# Interface edits to a 65-residue minibinder against a CENP-V/GFA domain-containing protein

## The target surface and the starting design

The target is a CENP-V/GFA domain-containing protein from Alphaproteobacteria. The binder covers a surface built from three stretches of the target: a cysteine-rich segment from Cys32 to Arg38, a loop from Phe67 to Thr72 with Phe74 just beyond it, and a long run from Tyr120 to Arg132. The surface is mixed. Glu121, Glu122, Glu123 and Asp127 supply negative charge, Arg128, Arg131 and Arg132 supply positive charge, and Leu69, Phe74 and Tyr120 offer nonpolar or aromatic faces.

Target sequence: MAEVINGGCHCGNITLHFNISGSFDELPIRACQCSFCRKHNVRATADPDGELQVHIKDKNKLSKYRFGLEITDFLVCKECGIYVAAVMEDPDNGMLLATCVVNALDIPDQNIKAPAAAHYEEETSIDRLQRRRKRWMRANFIE

Starting binder sequence: NKLTIEEIAQLMYDFFKKNGMSPKEIDKFFAFFIERAKESGDEEGEKALRKIYFMIAEKLGMYDQ

Co-folded model of the target and the binder:
Amino acid sequence: MAEVINGGCHCGNITLHFNISGSFDELPIRACQCSFCRKHNVRATADPDGELQVHIKDKNKLSKYRFGLEITDFLVCKECGIYVAAVMEDPDNGMLLATCVVNALDIPDQNIKAPAAAHYEEETSIDRLQRRRKRWMRANFIE
Amino acid sequence: NKLTIEEIAQLMYDFFKKNGMSPKEIDKFFAFFIERAKESGDEEGEKALRKIYFMIAEKLGMYDQ
């Protein structure tokens, strides 16, 4: 991995390590327009050739929020309320796929390019899995 | 008279609601027929199915990132 960017929630319960194969500046940043993401003013990114490592200090303070088709865990800290990442288990191989909330990364805001609006409302679950296999990244919960 | 896409979506929404169909069951329904339309090259059918699905999914809060 060529670059590591750290992040997490505000209180330190959730820690992220974003391992990027190239450069962060080259990654697309997306603003999903679904109601959950709009309420969080989400800017999200992933490196398909990278990985996201997630550490949870106190698992009782982690929310894995689900709505809609309930195929995606939205990782929210119960203590400080920060949404940090979305995770889906690939049903065919059990691999975790993730996208990272850029708002939770320890990067100066001036180094974060303007997001492109993203609209997924016409996707079935099949379309969503296919897109995520292509554009999301592997993820691991670490000790 | 032909039904509009909006009218079809409302009729299907009412049918799904009356029969207690879950969001996952509705997704399976549309995924099946959208895939068949794609396989047969029915571009107009696929577009119509996707618009209908969007209208129903929006009413049910079904989509995410």

The starting binder meets this surface with its second helix, its third helix and its C-terminal tail. On helix 2, binder Asp27 hydrogen-bonds with target Ser125. On helix 3, binder Arg50 pairs with target Asp127. In the tail, binder Asp64 sits among target arginines. The complexes are predicted structures, and every binding outcome below is computed from them, not measured. Each trial is compared with the incumbent, the best design so far.

## Trial 1: P23K

Pro23 opens helix 2 of the binder and only grazes target Gly68 and Leu69. The edit puts a long, positively charged side chain there. With P23K introduced, the predicted affinity of the binder for the target holds steady, and the starting design remains the incumbent. Lys23 grazes the same two residues, so the added charge appears to find no partner.

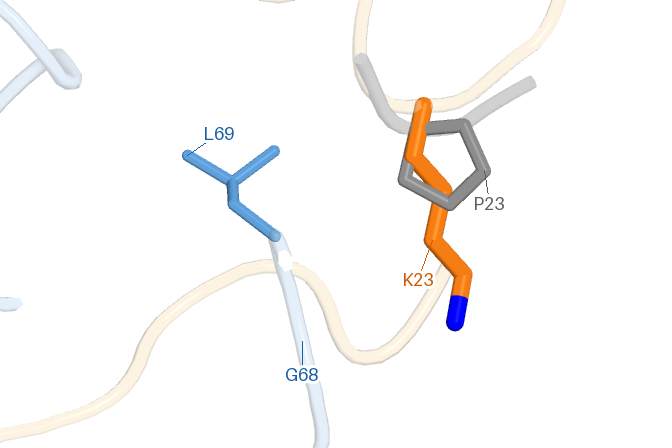
Close-up of P23K near target Gly68 and Leu69, with the old side chain in gray, the new one in orange and the target's residues in blue. Only one of the repeated predictions is pictured each time, with dashes for its possible hydrogen bonds; a bond that most other predictions lack is treated as absent in the text.

## Trial 2: E35I

Glu35, on helix 2 of the binder, lies near target Asp127, a residue of the same charge. The edit replaces the acid with a nonpolar side chain. In comparison to the incumbent, the binder carrying E35I shows no change in predicted affinity for the target, and it is not carried forward. Ile35 makes only slight contact with target Ile126. Relieving the like-charge pair seems to matter little here.

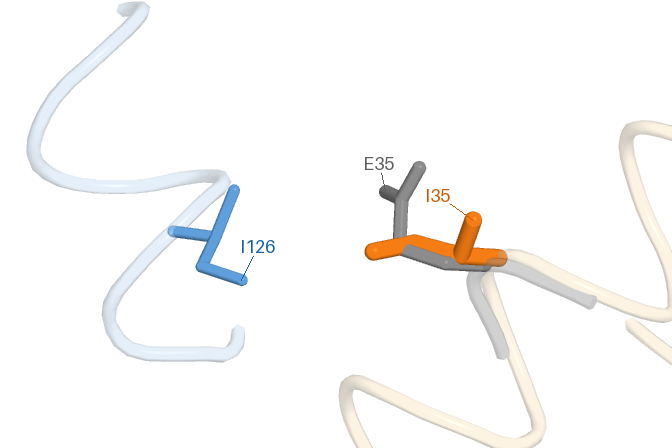
Close-up of E35I beside target Ile126.

## Trial 3: D27E/R50L

Two anchoring residues change together. Binder Asp27 packs against target Leu69 and Ser125 and hydrogen-bonds with both the side chain and the backbone of Ser125. Binder Arg50, on helix 3, hydrogen-bonds to the backbone of target Glu122 and forms a salt bridge with Asp127. D27E/R50L in the binder is expected to lower affinity for the target, and the incumbent stands. The model gives no dependable placement for this variant, so its contacts cannot be read. Leucine cannot keep arginine's salt bridge, but the trial does not separate the two edits.

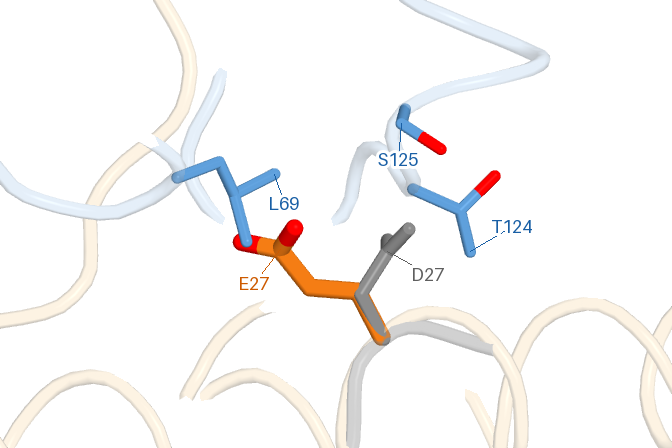
Close-up of D27E, with the variant laid onto the earlier design's pose, near target Leu69, Thr124 and Ser125.

## Trial 4: L11I/P23F/Y63E

Leu11, on helix 1 of the binder, has no steady contact with the target. Pro23 grazes target Gly68 and Leu69, while Tyr63, in the tail, packs on target Cys34 and Glu121. With L11I/P23F/Y63E introduced, the predicted affinity of the binder for the target rises, and this triple variant becomes the incumbent. Phe23 now packs on target Leu69, and binder Lys24 gains a salt bridge with target Glu70. Glu63 keeps only a trace of contact with Glu121, and binder Asp64 gives up several contacts. The new nonpolar contact at Phe23 may help, but the three edits are not separated.

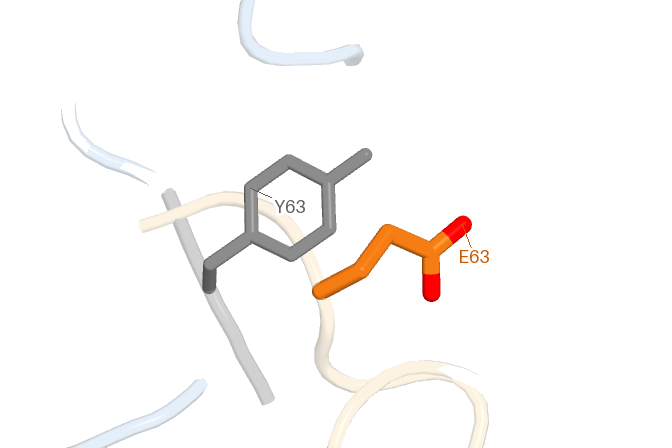
Close-up of Y63E, with the old binder laid onto the new pose and no target residue near enough to be drawn.

## Trial 5: F54G

Phe54, on helix 3 of the binder, packs on target Glu121. The edit removes the whole side chain. In comparison to the incumbent, the binder carrying F54G shows a gain in predicted affinity for the target, and it takes over as the incumbent. Gly54 itself only skims target Glu121 and Glu122. Nearby, binder Glu63 now packs on target Cys34 and Glu121, and Phe23 adds Gly68, although Lys24 loses its salt bridge with Glu70. A bulky aromatic ring may have been crowding its neighbors.

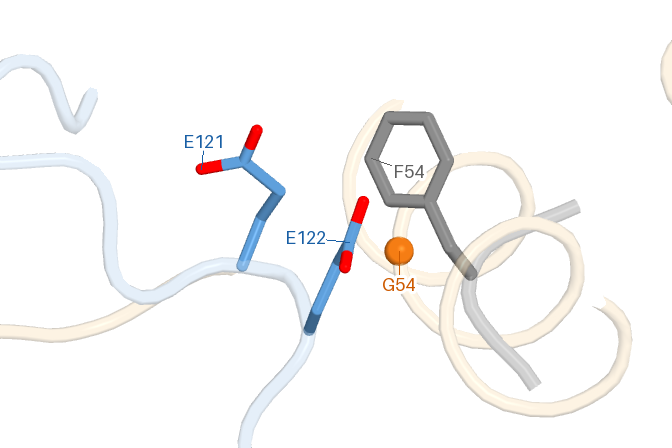
Close-up of F54G near target Glu121 and Glu122.

## Trial 6: D27F/R50K/E63Y

The anchors at binder positions 27 and 50 change again, with the Ser125, Glu122 and Asp127 contacts described above at stake. Glu63, which packs on target Cys34 and Glu121 and hydrogen-bonds to the backbone of Ser35, returns to tyrosine. D27F/R50K/E63Y in the binder is expected to lower affinity for the target by a large margin, so the incumbent is kept. No reliable pose emerges. Phenylalanine cannot replace the hydrogen bonds of Asp27, which may contribute, but no single edit can be blamed.

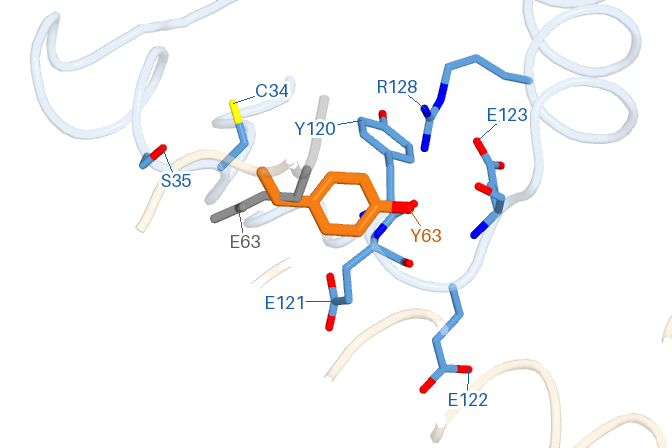
Close-up of E63Y, with the variant laid onto the earlier design's pose, around target Cys34, Ser35, Tyr120, Arg128 and Glu121 to Glu123.

## Trial 7: A31P/Y53S

Binder Ala31, on helix 2, packs on target Thr124 and Ile126. Binder Tyr53, on helix 3, packs along target Glu122, Glu123 and Thr124. With A31P/Y53S introduced, the predicted affinity of the binder for the target falls sharply, and the incumbent does not change. The modelled complex is too uncertain to show new contacts. Serine is much smaller than tyrosine and would cover less surface, while proline tends to disrupt a helix; either could contribute.

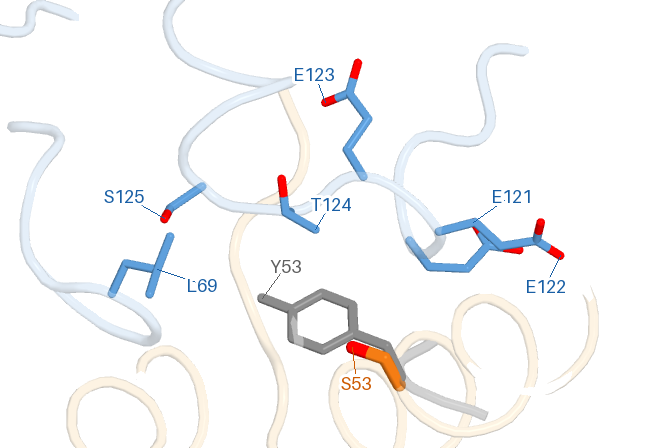
Close-up of Y53S around target Leu69 and the stretch from Glu121 to Ser125.

## Trial 8: Q65W

Gln65, the last residue of the binder, packs on target Cys32, Cys37, Phe74 and Tyr120. It also hydrogen-bonds with Tyr83, and its backbone bonds to Arg131 and Arg132. In comparison to the incumbent, the binder carrying Q65W shows a loss of predicted affinity for the target, and the edit is dropped. Trp65 keeps only the packing on Phe74, and binder Glu63 and Asp64 lose contacts as well. The large ring system is probably too big for the space that glutamine occupies.

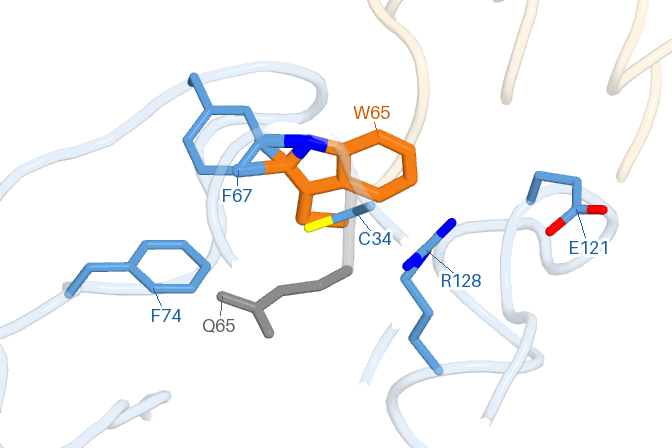
Close-up of Q65W, with the old binder laid onto the new pose, near target Cys34, Phe67, Phe74, Glu121 and Arg128.

## Trial 9: F30V/R50F/D64S

Binder Phe30, on helix 2, just reaches target Thr124. Arg50 holds its contacts with Glu122 and Asp127. Asp64, in the tail, hydrogen-bonds with target Thr72, packs on Phe74 and forms a salt bridge with Arg132. F30V/R50F/D64S in the binder is expected to lower affinity for the target severely, leaving the incumbent as it was. Phe50 still packs on Glu122 and Ser64 packs on Phe67, but both salt bridges are gone. Losing two charge pairs at once is a plausible cause, though the trial cannot weigh them separately.

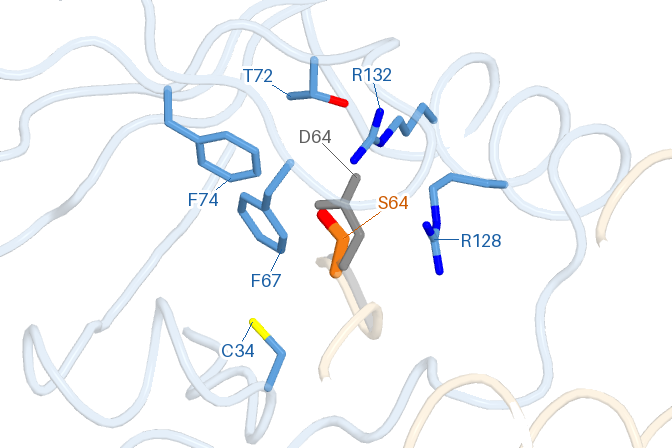
Close-up of D64S near target Cys34, Phe67, Thr72, Phe74, Arg128 and Arg132.

## Trial 10: R50M

Here Arg50 changes alone, exposing its hydrogen bond to the backbone of target Glu122 and its salt bridge with Asp127. With R50M introduced, the predicted affinity of the binder for the target falls, and arginine stays in the incumbent. Met50 still packs on Glu122 but loses both polar links. Binder Lys38 picks up a salt bridge with Asp127, which evidently does not compensate. The likely reason is that methionine has length but no charge to offer this acidic patch.

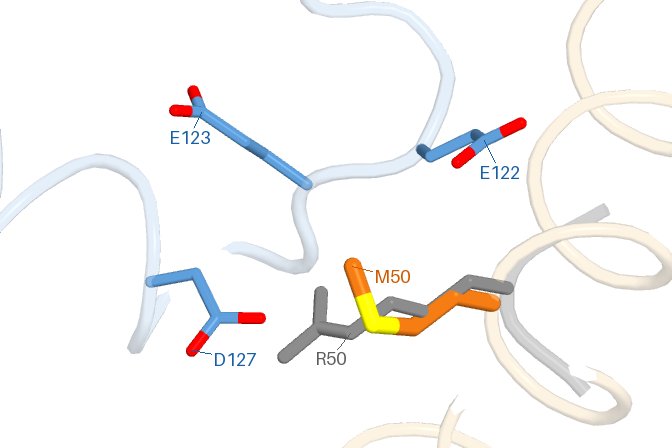
Close-up of R50M near target Glu122, Glu123 and Asp127.

## Trial 11: E63Y/Q65L

Both edits fall in the binder's tail. Glu63 packs on target Cys34 and Glu121 and bonds to the backbone of Ser35; Gln65 holds the contacts listed in trial 8. In comparison to the incumbent, the binder carrying E63Y/Q65L shows a large gain in predicted affinity for the target and becomes the new incumbent. Tyr63 adds packing on Tyr120 and a hydrogen bond to the backbone of Gln33. Leu65 keeps its backbone bonds to Arg131 and Arg132 and extends its packing to Ala86, Thr99 and Trp136. More aromatic and nonpolar contact probably favors the pair, with the share of each unknown.

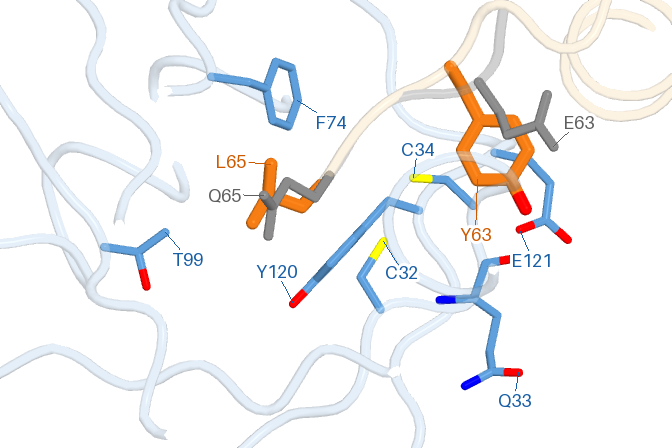
Close-up of E63Y/Q65L around target Cys32, Gln33, Cys34, Phe74, Thr99, Tyr120 and Glu121.

## Trial 12: G61V/L65D

Binder Gly61 touches target Ser35 and Phe67 lightly, while Leu65 fills the nonpolar site just described. G61V/L65D in the binder is expected to lower affinity for the target drastically, and the incumbent is retained. Asp65 packs only on Cys32 and Tyr120 and keeps one backbone bond, to Arg132. Tyr63 also loses Tyr120. A charged side chain probably suits this largely nonpolar site poorly, despite the arginines nearby, but G61V may also play a part.

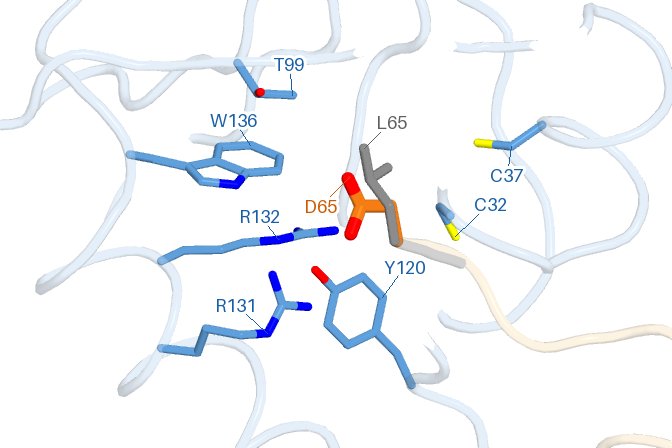
Close-up of L65D around target Cys32, Cys37, Thr99, Tyr120, Arg131, Arg132 and Trp136.

## Trial 13: A31E/R50F/Y63E

Binder Ala31 packs on target Thr124, Arg50 binds Glu122 and Asp127, and Tyr63 spans Gln33, Cys34, Tyr120 and Glu121. All three change. With A31E/R50F/Y63E introduced, the predicted affinity of the binder for the target drops steeply, and the incumbent holds. No trustworthy pose is available. The edits remove one positive charge and add two negative ones facing a patch rich in glutamate, so repulsion is a reasonable suspect.

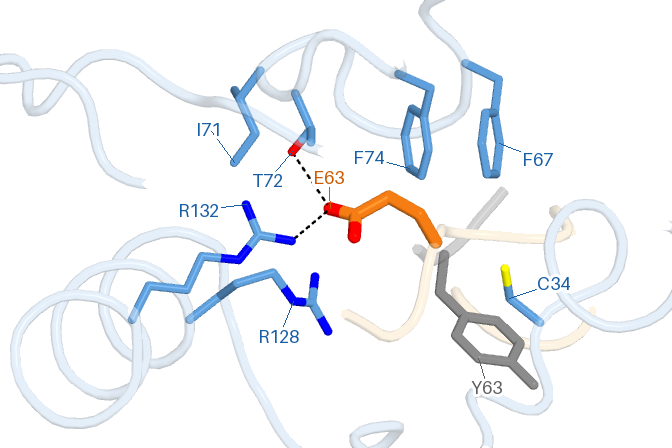
Close-up of Y63E near target Cys34, Phe67, Ile71, Thr72, Phe74, Arg128 and Arg132.

## Trial 14: E58R/Y63G

Binder Glu58, on helix 3, sits near target Glu121, a like-charged neighbor. Tyr63 makes the broad tail contact described above. In comparison to the incumbent, the binder carrying E58R/Y63G shows a severe loss of predicted affinity for the target and is set aside. Arg58 does form a salt bridge with Glu121, but Gly63 merely touches Phe67, and Asp64 loses its packing on Phe67 and Phe74. The new charge pair apparently cannot offset what the double edit loses.

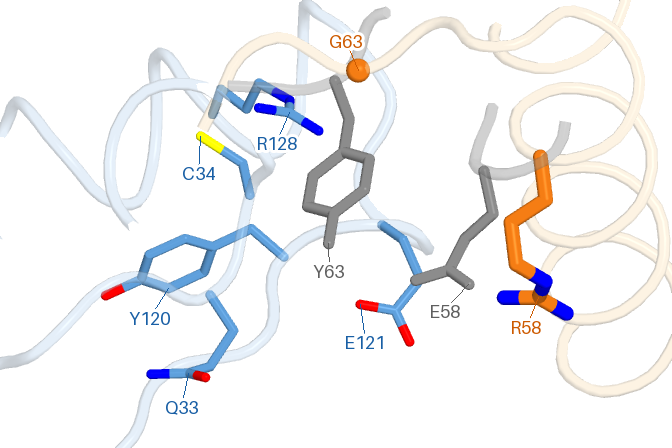
Close-up of E58R/Y63G near target Gln33, Cys34, Tyr120, Glu121 and Arg128.

## Trial 15: Y63R

Tyr63 now changes alone, putting at risk its packing on target Cys34, Tyr120 and Glu121 and its bond to the Gln33 backbone. Y63R in the binder is expected to lower affinity for the target greatly, and tyrosine remains in the incumbent. Arg63 has only faint contact with Ser35, Phe67 and Gly68 and does not reach acidic Glu121. The loss of the aromatic ring is the likely cause.

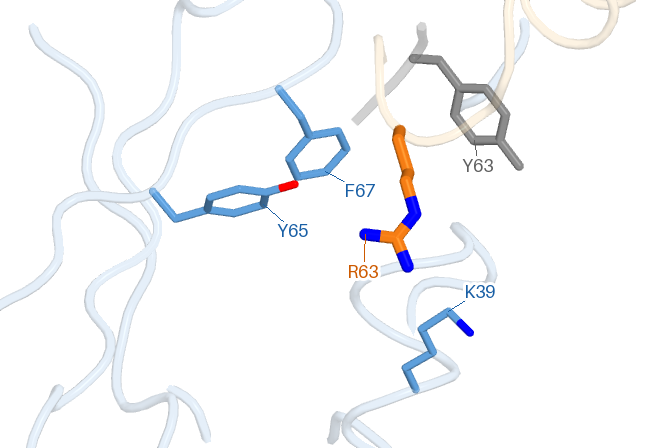
Close-up of Y63R, with the old binder laid onto the new pose, near target Lys39, Tyr65 and Phe67.

## Trial 16: L65P

Leu65 packs on target Cys32, Cys37, Phe74, Ala86, Thr99, Tyr120 and Trp136, with backbone bonds to Arg131 and Arg132. With L65P introduced, the predicted affinity of the binder for the target rises, and this variant becomes the incumbent. Pro65 keeps the backbone bonds and the packing on Cys32, Cys37, Phe74 and Tyr120, but gives up the other three residues. Tyr63 adds packing on Gln33. The contacts alone do not explain why the smaller footprint fares better.

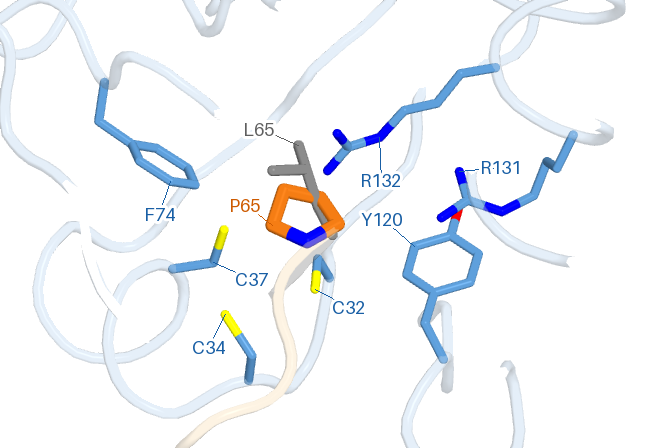
Close-up of L65P around target Cys32, Cys34, Cys37, Phe74, Tyr120, Arg131 and Arg132.

## Trial 17: D27Q

Asp27 changes alone, testing its packing on target Leu69 and Ser125 and its hydrogen bonds with Ser125. In comparison to the incumbent, the binder carrying D27Q shows a loss of predicted affinity for the target, and aspartate is retained. Gln27 keeps the bond to the Ser125 backbone and packs on Leu69 and Thr124, but loses the bond to the Ser125 side chain. Tyr53 also lets go of Glu123 and Thr124. The longer, uncharged side chain seems a poorer match for this spot.

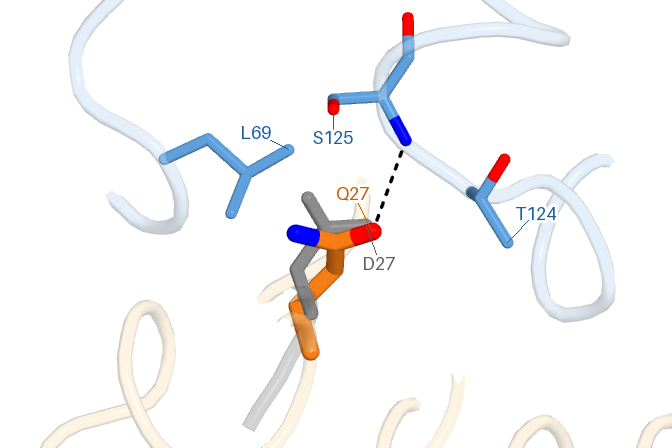
Close-up of D27Q near target Leu69, Thr124 and Ser125.

## Trial 18: D64G

Asp64 packs on target Phe67 and Phe74, hydrogen-bonds with Thr72 and forms salt bridges with Arg128 and Arg132. The edit strips all of this back to glycine. D64G in the binder is expected to leave affinity for the target intact, and the incumbent is unchanged. Gly64 has only light contact with the surrounding target residues. The listed contacts would suggest a loss, so they do not account for this result.

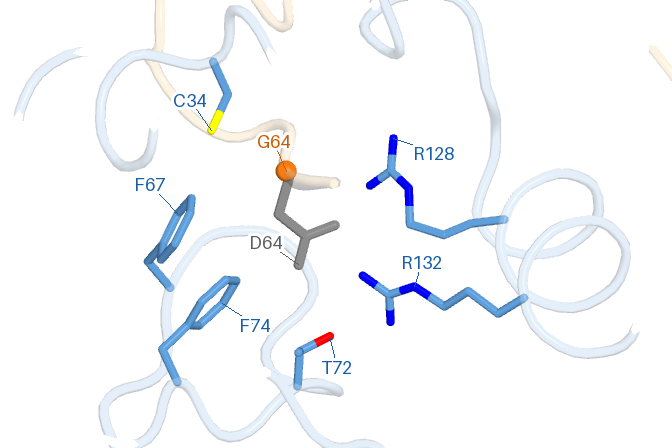
Close-up of D64G near target Cys34, Phe67, Thr72, Phe74, Arg128 and Arg132.

## Trial 19: E35K/M62H/P65K

Binder Glu35 packs on target Ile126 near Asp127, Met62 packs on Gly68, and Pro65 occupies the site lined by Cys32, Cys37, Phe74 and Tyr120. With E35K/M62H/P65K introduced, the predicted affinity of the binder for the target plunges, and the incumbent stays in place. The binder shifts on the surface. Lys35 has no steady contact, His62 still packs on Gly68, and Lys65 moves to Phe67 and Arg128. Placing a positive charge near the target's arginines is a likely fault, though the edits are not separated.

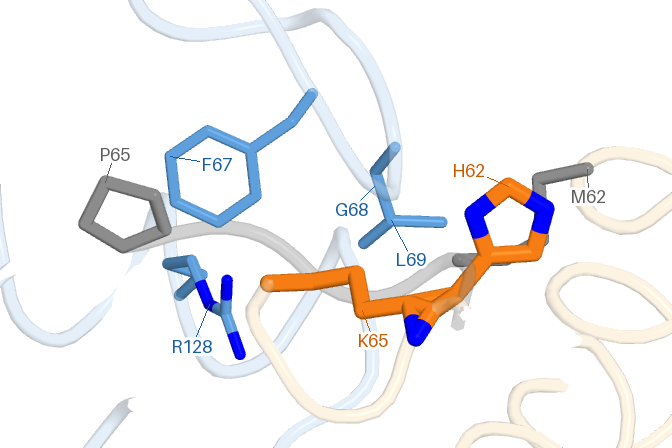
Close-up of M62H and P65K, with the old binder laid onto the new pose, near target Phe67, Gly68, Leu69 and Arg128.

## The best design

The best design is the variant from trial 16, which differs from the start by L11I/P23F/F54G/Q65P. Its predicted affinity is far higher than that of the starting binder, and its modelled interface is confident.

Final binder sequence: NKLTIEEIAQIMYDFFKKNGMSFKEIDKFFAFFIERAKESGDEEGEKALRKIYGMIAEKLGMYDP

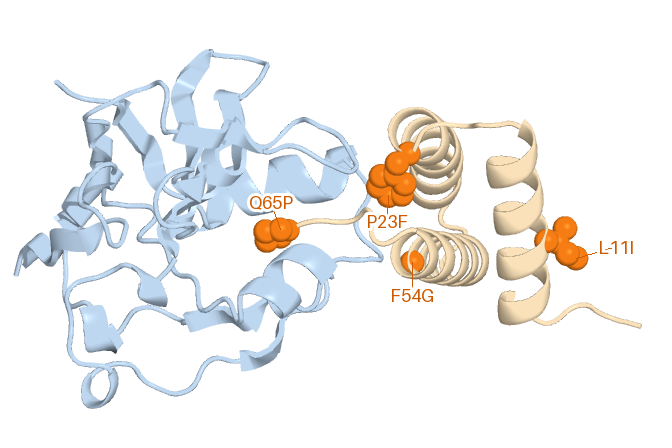
The whole final complex, with the target in pale blue, the binder in pale orange and the side chains that differ from the start shown as orange spheres.

## What this target wants from a binder

The predictions favor a tail that ends in aromatic and then compact nonpolar character. At binder position 63, tyrosine suits target Cys34, Tyr120 and Glu121; arginine alone costs a great deal. Glutamate appears in one improved combination, so it is not excluded in every setting. At position 65, proline is predicted to beat leucine, and tryptophan falls below glutamine. Aspartate and lysine both appear in much weaker designs, though never alone.

On the helices, the predictions favor aspartate at position 27, facing target Ser125, and arginine at position 50, linking Glu122 and Asp127. Glutamine and methionine, each tested alone, lower the prediction at these sites. Lysine at position 50 is tried only alongside other edits, so its own effect is open. Glycine is preferred to phenylalanine at position 54. Phenylalanine at position 23 is promising, but its benefit is not isolated.

Some positions look more forgiving: Glu35 accepts isoleucine and Asp64 accepts glycine without a predicted change. Ala31 and Tyr53 are best left alone for now, since their edits appear only in failing combinations. Above all, the predictions advise against giving up the Arg50 charge pair or the Tyr63 ring, and against placing bulk or charge at position 65.